The target is an N-acetyltransferase from Iodobacter.

Target sequence: MRVEFKKIDVQCDFDLCLKFRKDAYLCSFHTLDSFTEFVGVDGADYHHKILSRIDDPQWGYFHVYSEGQIIGQIEFKTYSHLEQTGYVHLFYLAPEYRGKGYFKLLNQFVITRLQAASCVAAVLALGRENRAAMEAYQKNGWLMQGAKNERSDYWIHHLSSQSGVVLQACSYSG

Starting binder sequence: SNLEKFEKAARKEWDEYKRKAAGASEGEKKALLKEFTRKVKAAAKKYGMTLSQLIIVVARLSD

Predicted starting complex, target first:
Amino acid sequence: MRVEFKKIDVQCDFDLCLKFRKDAYLCSFHTLDSFTEFVGVDGADYHHKILSRIDDPQWGYFHVYSEGQIIGQIEFKTYSHLEQTGYVHLFYLAPEYRGKGYFKLLNQFVITRLQAASCVAAVLALGRENRAAMEAYQKNGWLMQGAKNERSDYWIHHLSSQSGVVLQACSYSG
Amino acid sequence: SNLEKFEKAARKEWDEYKRKAAGASEGEKKALLKEFTRKVKAAAKKYGMTLSQLIIVVARLSD
Repeated sequence: MRVEFKKIDVQCDFDLCLKFRKDAYLCSFHTLDSFTEFVGVDGADYHHKILSRIDDPQWGYFHVYSEGQIIGQIEFKTYSHLEQTGYVHLFYLAPEYRGKGYFKLLNQFVITRLQAASCVAAVLALGRENRAAMEAYQKNGWLMQGAKNERSDYWIHHLSSQSGVVLQACSYSG
Repeated sequence: SNLEKFEKAARKEWDEYKRKAAGASEGEKKALLKEFTRKVKAAAKKYGMTLSQLIIVVARLSD
């Protein structure tokens, strides 16, 4: 099982980013009712956000490749309101790649990047009804911590101790 | 409760950060964020917050 992580080519692949975000939104909320508010008309707000951040080293916008195919997307920043705490905005795998062990590779990539930026912790938000993602996060060192709102919880990953053996399962030519 | 007191303190520091950061350069914003972090960590220690409580309360400020 091999994956590669490449910075998103926004000009060529934005439509795919929007498709992935739409699917992720559906997985979390089972509706698109506020999706346009989230991404803007035709995704314009989301497009602007990616463009403003893609070259900022404190942000990560990556497509995940397997055998030349884009199979997923990752979005994160190496800070939050706390200087040494990252925030993961998206872990996404296309449906046919879920439940097959790929998430471990995505998780390790992000954790390595956050550790390289001197983060001691990371946070993400996950909808309570996404049980498959909850199981994947628990298996990969994330701990549910409490409500963000009526539908979602915050999860924390502690990065201060390097855990475990590095399983080198991806090629990164960056 | 101590958590409620911490939440109030963190909100106050965040509002101060946002006010000062408005119109600030990127370098000034980085320095202001460091100061925010220092003050909120001090408040967390004062009220006996765990690291997880600190992180979660601060994460809510951006939402």

Every structure and binding effect described here is a computed prediction; none has been measured.

## Ile55→Leu

How does Ile55→Leu affect the binder's recognition of the target? Predicted recognition suffers. In the starting design, our first baseline, Ile55 on the binder's third helix packs against the target's Ile156. With leucine, the binder has no reliable placement. The two side chains are equally large and oily, so branching shape probably matters here.

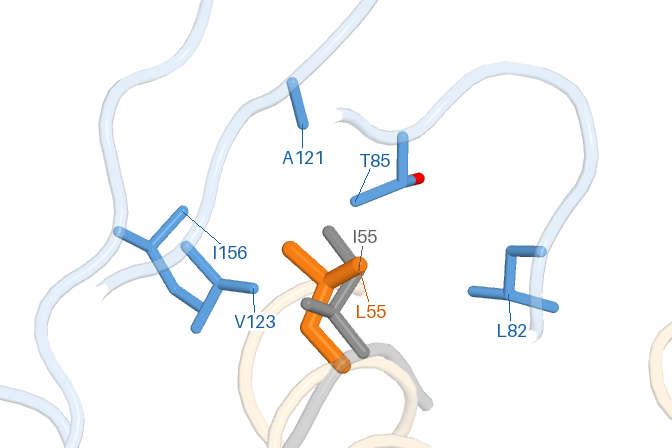
Ile55→Leu on the earlier pose near the target's Leu82 and Ile156, with the old side chain gray, the new one orange and target residues blue. The close-ups each come from a single predicted structure, whose polar contacts are dashed; the text follows the consensus of the predictions, so the two can differ.

## Ser52→Tyr, Val58→Met, Arg60→Ile

Does combining Ser52→Tyr, Val58→Met and Arg60→Ile enhance binding? No, it is predicted to reduce binding. In the baseline, Ser52 hydrogen-bonds to the target's Gln145, Val58 rests against its His81 and Leu82, and Arg60 bonds to its Ala147 backbone. Isoleucine's side chain cannot make that last bond, but the candidate's pose is uncertain and no single change can be blamed.

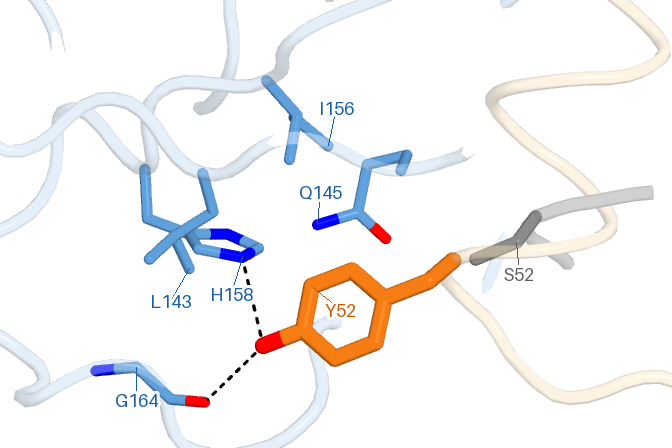
Ser52→Tyr beside the target's Gln145, Ile156 and His158.

## Ser62→Ala

Would Ser62→Ala bind more weakly than the baseline, or more strongly? Probably neither; the predictions are roughly equal. Alanine gives up serine's hydrogen bond to the target's His81 but still touches that residue, while the binder's Thr37 gains contact with the target's Leu82. The hydroxyl seems dispensable. The baseline stays.

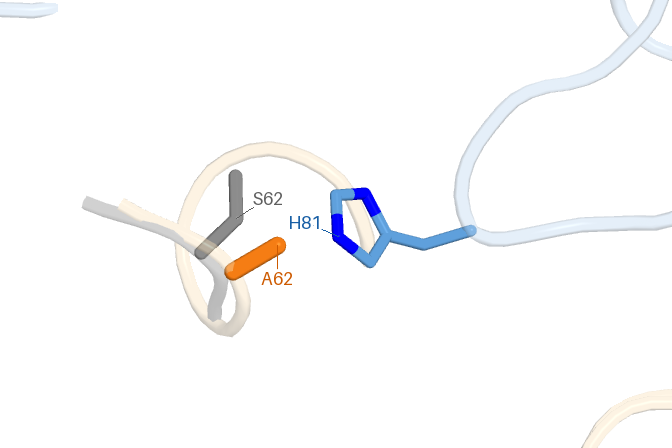
Ser62→Ala beside the target's His81, with the old binder laid onto the new pose.

## Lys41→Gly, Ile55→Ala

What do Lys41→Gly and Ile55→Ala do to recognition? It is predicted to suffer. Lys41, on the second helix, only grazes the target's Gln84, whereas Ile55 leans on the target's Ile156. The candidate finds no dependable pose. Alanine removes hydrophobic surface and glycine tends to loosen helices, so either could be responsible.

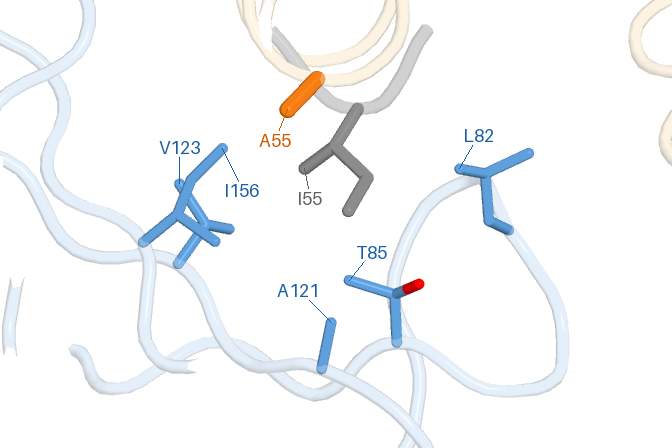
Ile55→Ala on the earlier pose, near the target's Leu82, Val123 and Ile156.

## Arg60→Glu

Does Arg60→Glu enhance binding? No, modelled binding is reduced. The baseline's arginine hydrogen-bonds to the backbone of the target's Ala147, and with glutamate the binder's placement becomes doubtful. A backbone carbonyl needs a donor, which arginine supplies and glutamate does not. That may explain the loss.

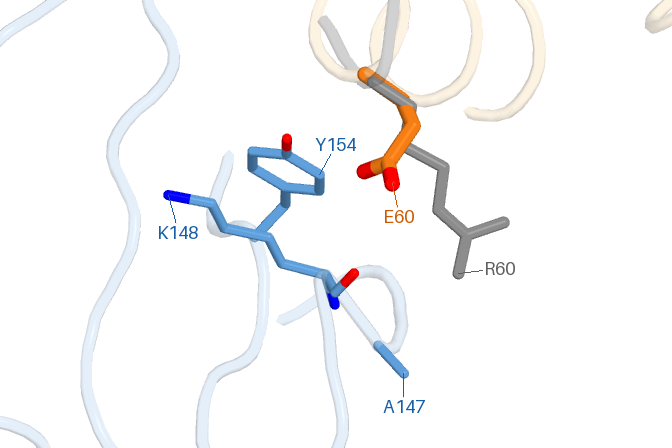
Arg60→Glu on the earlier pose, near the target's Ala147, Lys148 and Tyr154.

## Ser62→Leu

Would Ser62→Leu bind more weakly or more strongly? More weakly, the prediction suggests. Serine sits against the target's His81 and hydrogen-bonds to it, while leucine yields no trustworthy pose. Alanine lost the same bond harmlessly, so the known contacts do not explain this result.

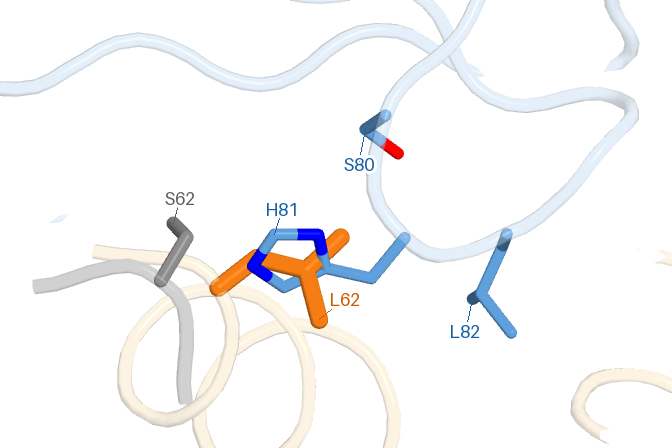
Ser62→Leu on the earlier pose, near the target's Ser80, His81 and Leu82.

## Phe36→Ala, Val58→Ala, Asp63→Tyr

How do Phe36→Ala, Val58→Ala and Asp63→Tyr affect recognition? Computed recognition declines. In the baseline, Phe36 brushes the target's His81, and Val58 packs against that histidine and the neighbouring Leu82. The binder's terminal Asp63 touches the target's Lys148 and hydrogen-bonds to its Tyr154. The candidate has no settled pose, perhaps because it sheds both hydrophobic bulk and a well-placed negative charge.

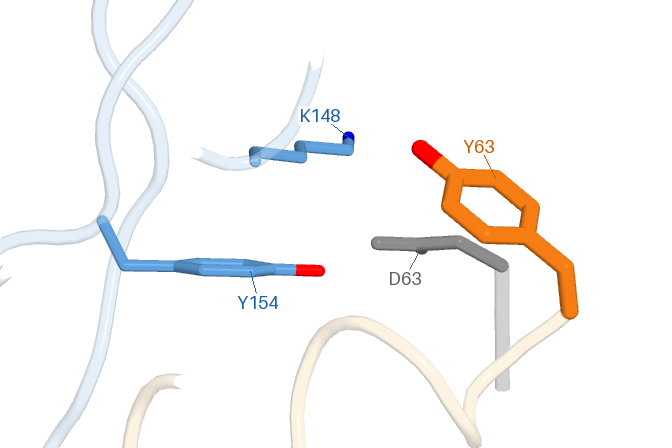
Asp63→Tyr on the earlier pose, near the target's Lys148 and Tyr154.

## Leu54→Tyr, Arg60→Trp

Does pairing Leu54→Tyr with Arg60→Trp enhance binding? No, binding is expected to fall. Leu54 normally meets the target's Leu82, and Arg60 reaches its Ala147 backbone. With aromatic rings at both third-helix positions, the binder cannot be placed reliably. The rings may fit poorly, though their effects cannot be separated.

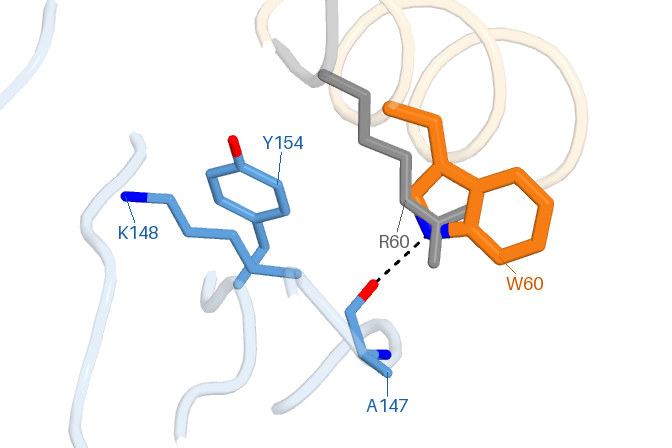
Arg60→Trp near the target's Ala147, Lys148 and Tyr154.

## Leu33→Lys, Asp63→Trp

Would Leu33→Lys with Asp63→Trp bind more weakly or more strongly? The prediction is weaker binding. Leu33 lies at the fringe of the target's Ser80 and His81, and Asp63 engages its Lys148 and Tyr154. No convincing pose emerges. Losing an acid beside the target's lysine could hurt, as could putting a charge in leucine's place.

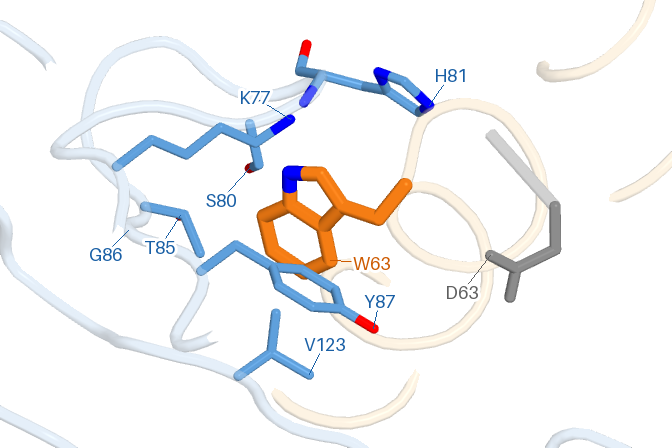
Asp63→Trp on the earlier pose, near the target's Lys77, His81 and Tyr87.

## Thr37→Gln

What is the effect of Thr37→Gln on recognition? Predicted recognition improves. On the second helix, threonine hydrogen-bonds to the backbone of the target's Glu83. Glutamine bonds to the His81 backbone instead and packs against Leu82, suggesting that a longer, neutral amide suits this target loop.

The pose shifts, and the binder's Ile55 gains contact with the target's Leu82 and Thr85. The binder's Lys34 leaves the target's Glu83, and Ser62 loses its hydrogen bond. This candidate becomes the baseline.

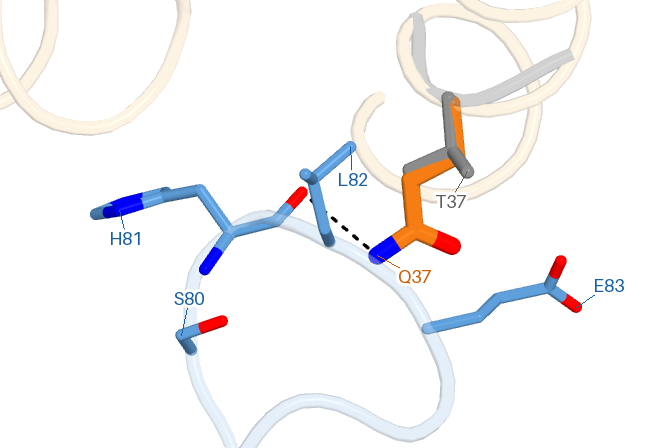
Thr37→Gln beside the target's His81, Leu82 and Glu83, with the old binder laid onto the new pose.

## Ser52→Gln, Arg60→Gln, Asp63→Glu

Do Ser52→Gln, Arg60→Gln and Asp63→Glu enhance binding? No, they reduce predicted binding. In the new baseline, these positions hydrogen-bond to the target's His158, Ala147 backbone and Tyr154, respectively. All remain polar, yet the pose becomes uncertain. Reach and geometry may matter as much as polarity, although no change is tested alone.

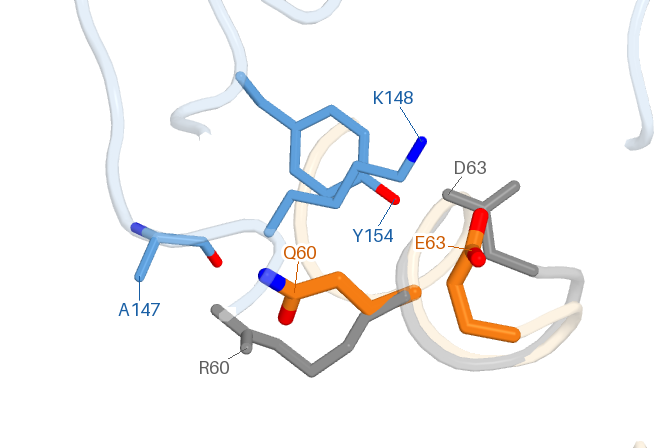
Asp63→Glu and Arg60→Gln on the earlier pose, near the target's Ala147, Lys148 and Tyr154.

## Gln37→Arg, Ile56→Val

Would Gln37→Arg with Ile56→Val bind more weakly or more strongly? More weakly, according to the prediction. Arginine trades glutamine's contacts with the target's His81 and Leu82 for a bond to its Ser80 backbone and packing on its Glu83. On the third helix, valine keeps the target's Gln145 but loses its Tyr154 and Ile156. The pose shifts, and the binder's Ile55 leaves the target's Thr85. Thinner packing is a plausible cause, but arginine may contribute.

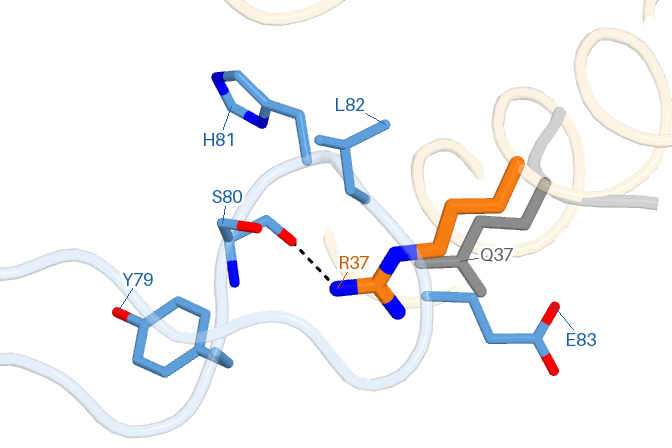
Gln37→Arg beside the target's Ser80, His81, Leu82 and Glu83.

## Ser62→Lys

How does Ser62→Lys affect recognition? It looks essentially the same in the prediction. Lysine keeps serine's contact with the target's His81 but brings a like charge near its Lys77. As the pose shifts, the binder's Phe36 replaces Leu33 against that histidine, and Ser52 loses its bond to the target's His158. The binder's Gln37 switches to the target's Ser80 and Leu82 backbone.

Gains and losses may cancel, and the baseline stays. Since a long lysine is tolerated here, size alone cannot explain the leucine result.

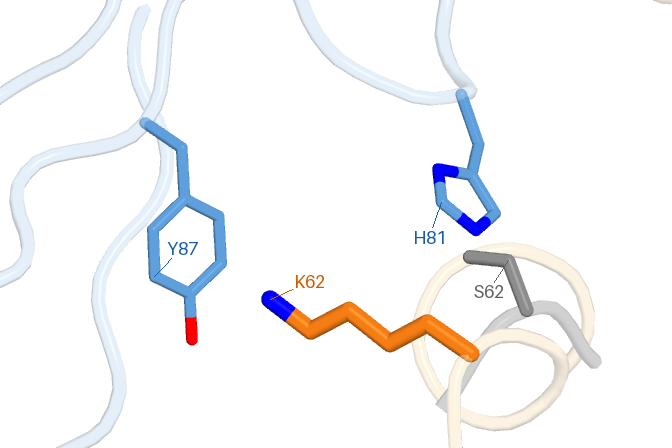
Ser62→Lys near the target's His81 and Tyr87.

## Leu51→Tyr, Ala59→Met

Does combining Leu51→Tyr and Ala59→Met enhance binding? Yes, predicted binding rises greatly. Leu51 hardly reaches the target's His158, whereas tyrosine packs against both His158 and Ile156. Ala59 meets only the target's Tyr154. Methionine keeps that packing and a backbone hydrogen bond, and extends to the target's Ser80, Leu82, Tyr87 and Val123.

Methionine's flexible chain appears to fill a largely hydrophobic hollow, though the two third-helix changes share the credit. The pose shifts, with the same rearrangements at binder positions 33, 36, 37 and 52 as in the previous candidate. Both changes enter the baseline.

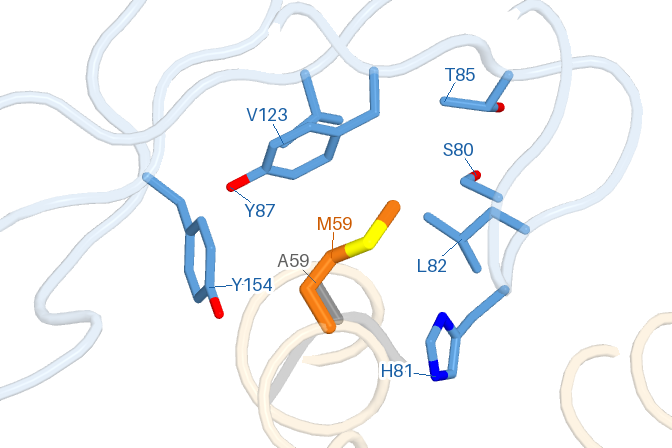
Ala59→Met among the target's Leu82, Tyr87, Val123 and Tyr154.

## Tyr51→Leu, Met59→Ile, Ser62→Ala

Would Tyr51→Leu, Met59→Ile and Ser62→Ala together bind more weakly or more strongly? Weaker binding is expected. In a shifted pose, Leu51 abandons the target's Ile156 and His158 for its Val165 and Leu167. Isoleucine retains only the target's Val123 and Tyr154, and loses the backbone bond. Ala62 rests on the target's His81. Alanine was neutral there earlier, so the loss probably comes from positions 51 and 59.

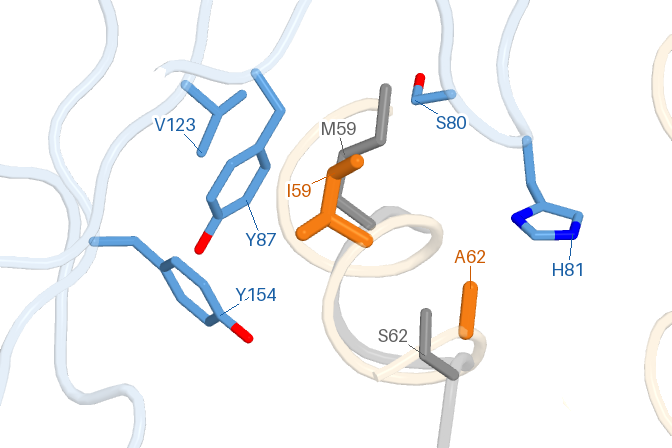
Met59→Ile and Ser62→Ala near the target's His81, Val123 and Tyr154, with the old binder laid onto the new pose.

## Lys18→Glu, Phe36→Trp, Lys39→Arg

What do Lys18→Glu, Phe36→Trp and Lys39→Arg do to recognition? Modelled recognition improves. Binder positions 18 and 39 make no lasting target contact before or after. Tryptophan keeps phenylalanine's packing on the target's His81 and adds a bond to its backbone, as an indole NH can. The binder's Tyr17 and Leu33 also close around that histidine.

Meanwhile, the binder's Tyr51, Leu54 and Met59 lose the target's Ile156, Leu82 and Ser80, respectively. Tryptophan is the likeliest contributor to the gain, but it is not tested alone. All three changes carry forward.

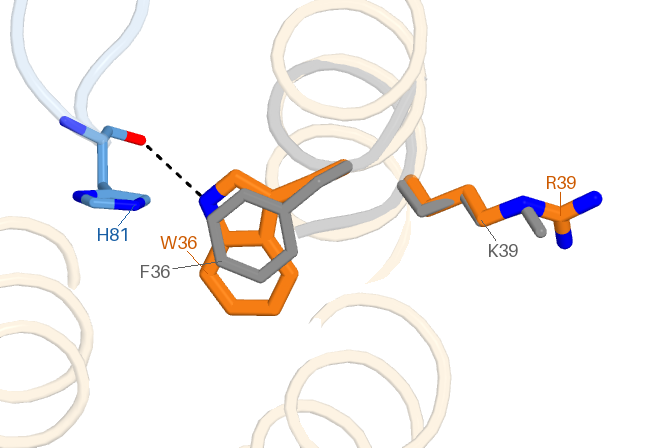
Phe36→Trp and Lys39→Arg, with the target's His81.

## Ile56→Val, Met59→Ala

Do Ile56→Val and Met59→Ala enhance binding? No, predicted binding drops sharply. Valine keeps the target's Gln145 and Gly146 but loses its Tyr154. Alanine holds that tyrosine but gives up the target's Leu82, Tyr87 and Val123. The binder's Tyr17 and Leu33 also release the target's His81, while Gln37 and Tyr51 regain earlier contacts. Shrinking both side chains probably leaves the interface underfilled.

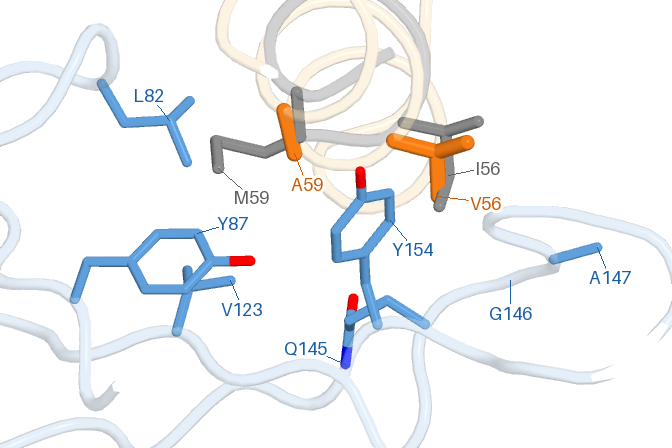
Ile56→Val and Met59→Ala near the target's Leu82, Tyr87, Val123, Gln145 and Tyr154.

## What the predictions favor

The best design carries Lys18→Glu, Phe36→Trp, Thr37→Gln, Lys39→Arg, Leu51→Tyr and Ala59→Met. It is predicted to bind far better than the start, with a confidently modelled interface.

Final binder sequence: SNLEKFEKAARKEWDEYERKAAGASEGEKKALLKEWQRRVKAAAKKYGMTYSQLIIVVMRLSD

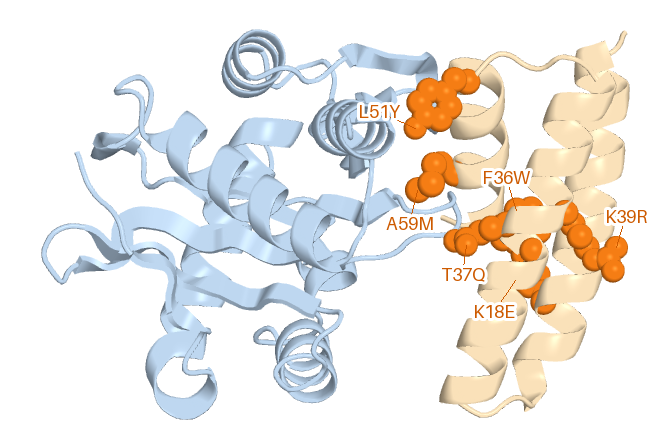
The final complex, with the target pale blue, the binder pale orange and side chains that differ from the start as orange spheres.

At the target's loop from Ser80 to Glu83, the predictions favor packing combined with backbone hydrogen bonds. The binder's Trp14, Tyr17, Leu33, Trp36 and Val58 surround the target's His81. The binder's Gln37 offers an amide to the loop backbone, and its Lys41 forms a salt bridge with the target's Glu83.

Against the target's strands, they favor substantial hydrophobic side chains on the third helix: tyrosine at 51, isoleucines at 55 and 56, and a long, flexible methionine at 59. Polar residues border this patch. The binder's Ser52 bonds to the target's Gln145, and Arg60 to its Ala147 backbone. The binder's Asp63 pairs with the target's Lys148 and bonds to its Tyr87 and Tyr154.

The clearest things to avoid are leucine at binder position 55 or 62 and glutamate at 60, each unfavorable alone. Alanine or lysine at 62 is tolerated but gains nothing. Shortening 56 or 59 and replacing Ser52, Val58 or Asp63 also look risky, though that evidence comes only from combined changes.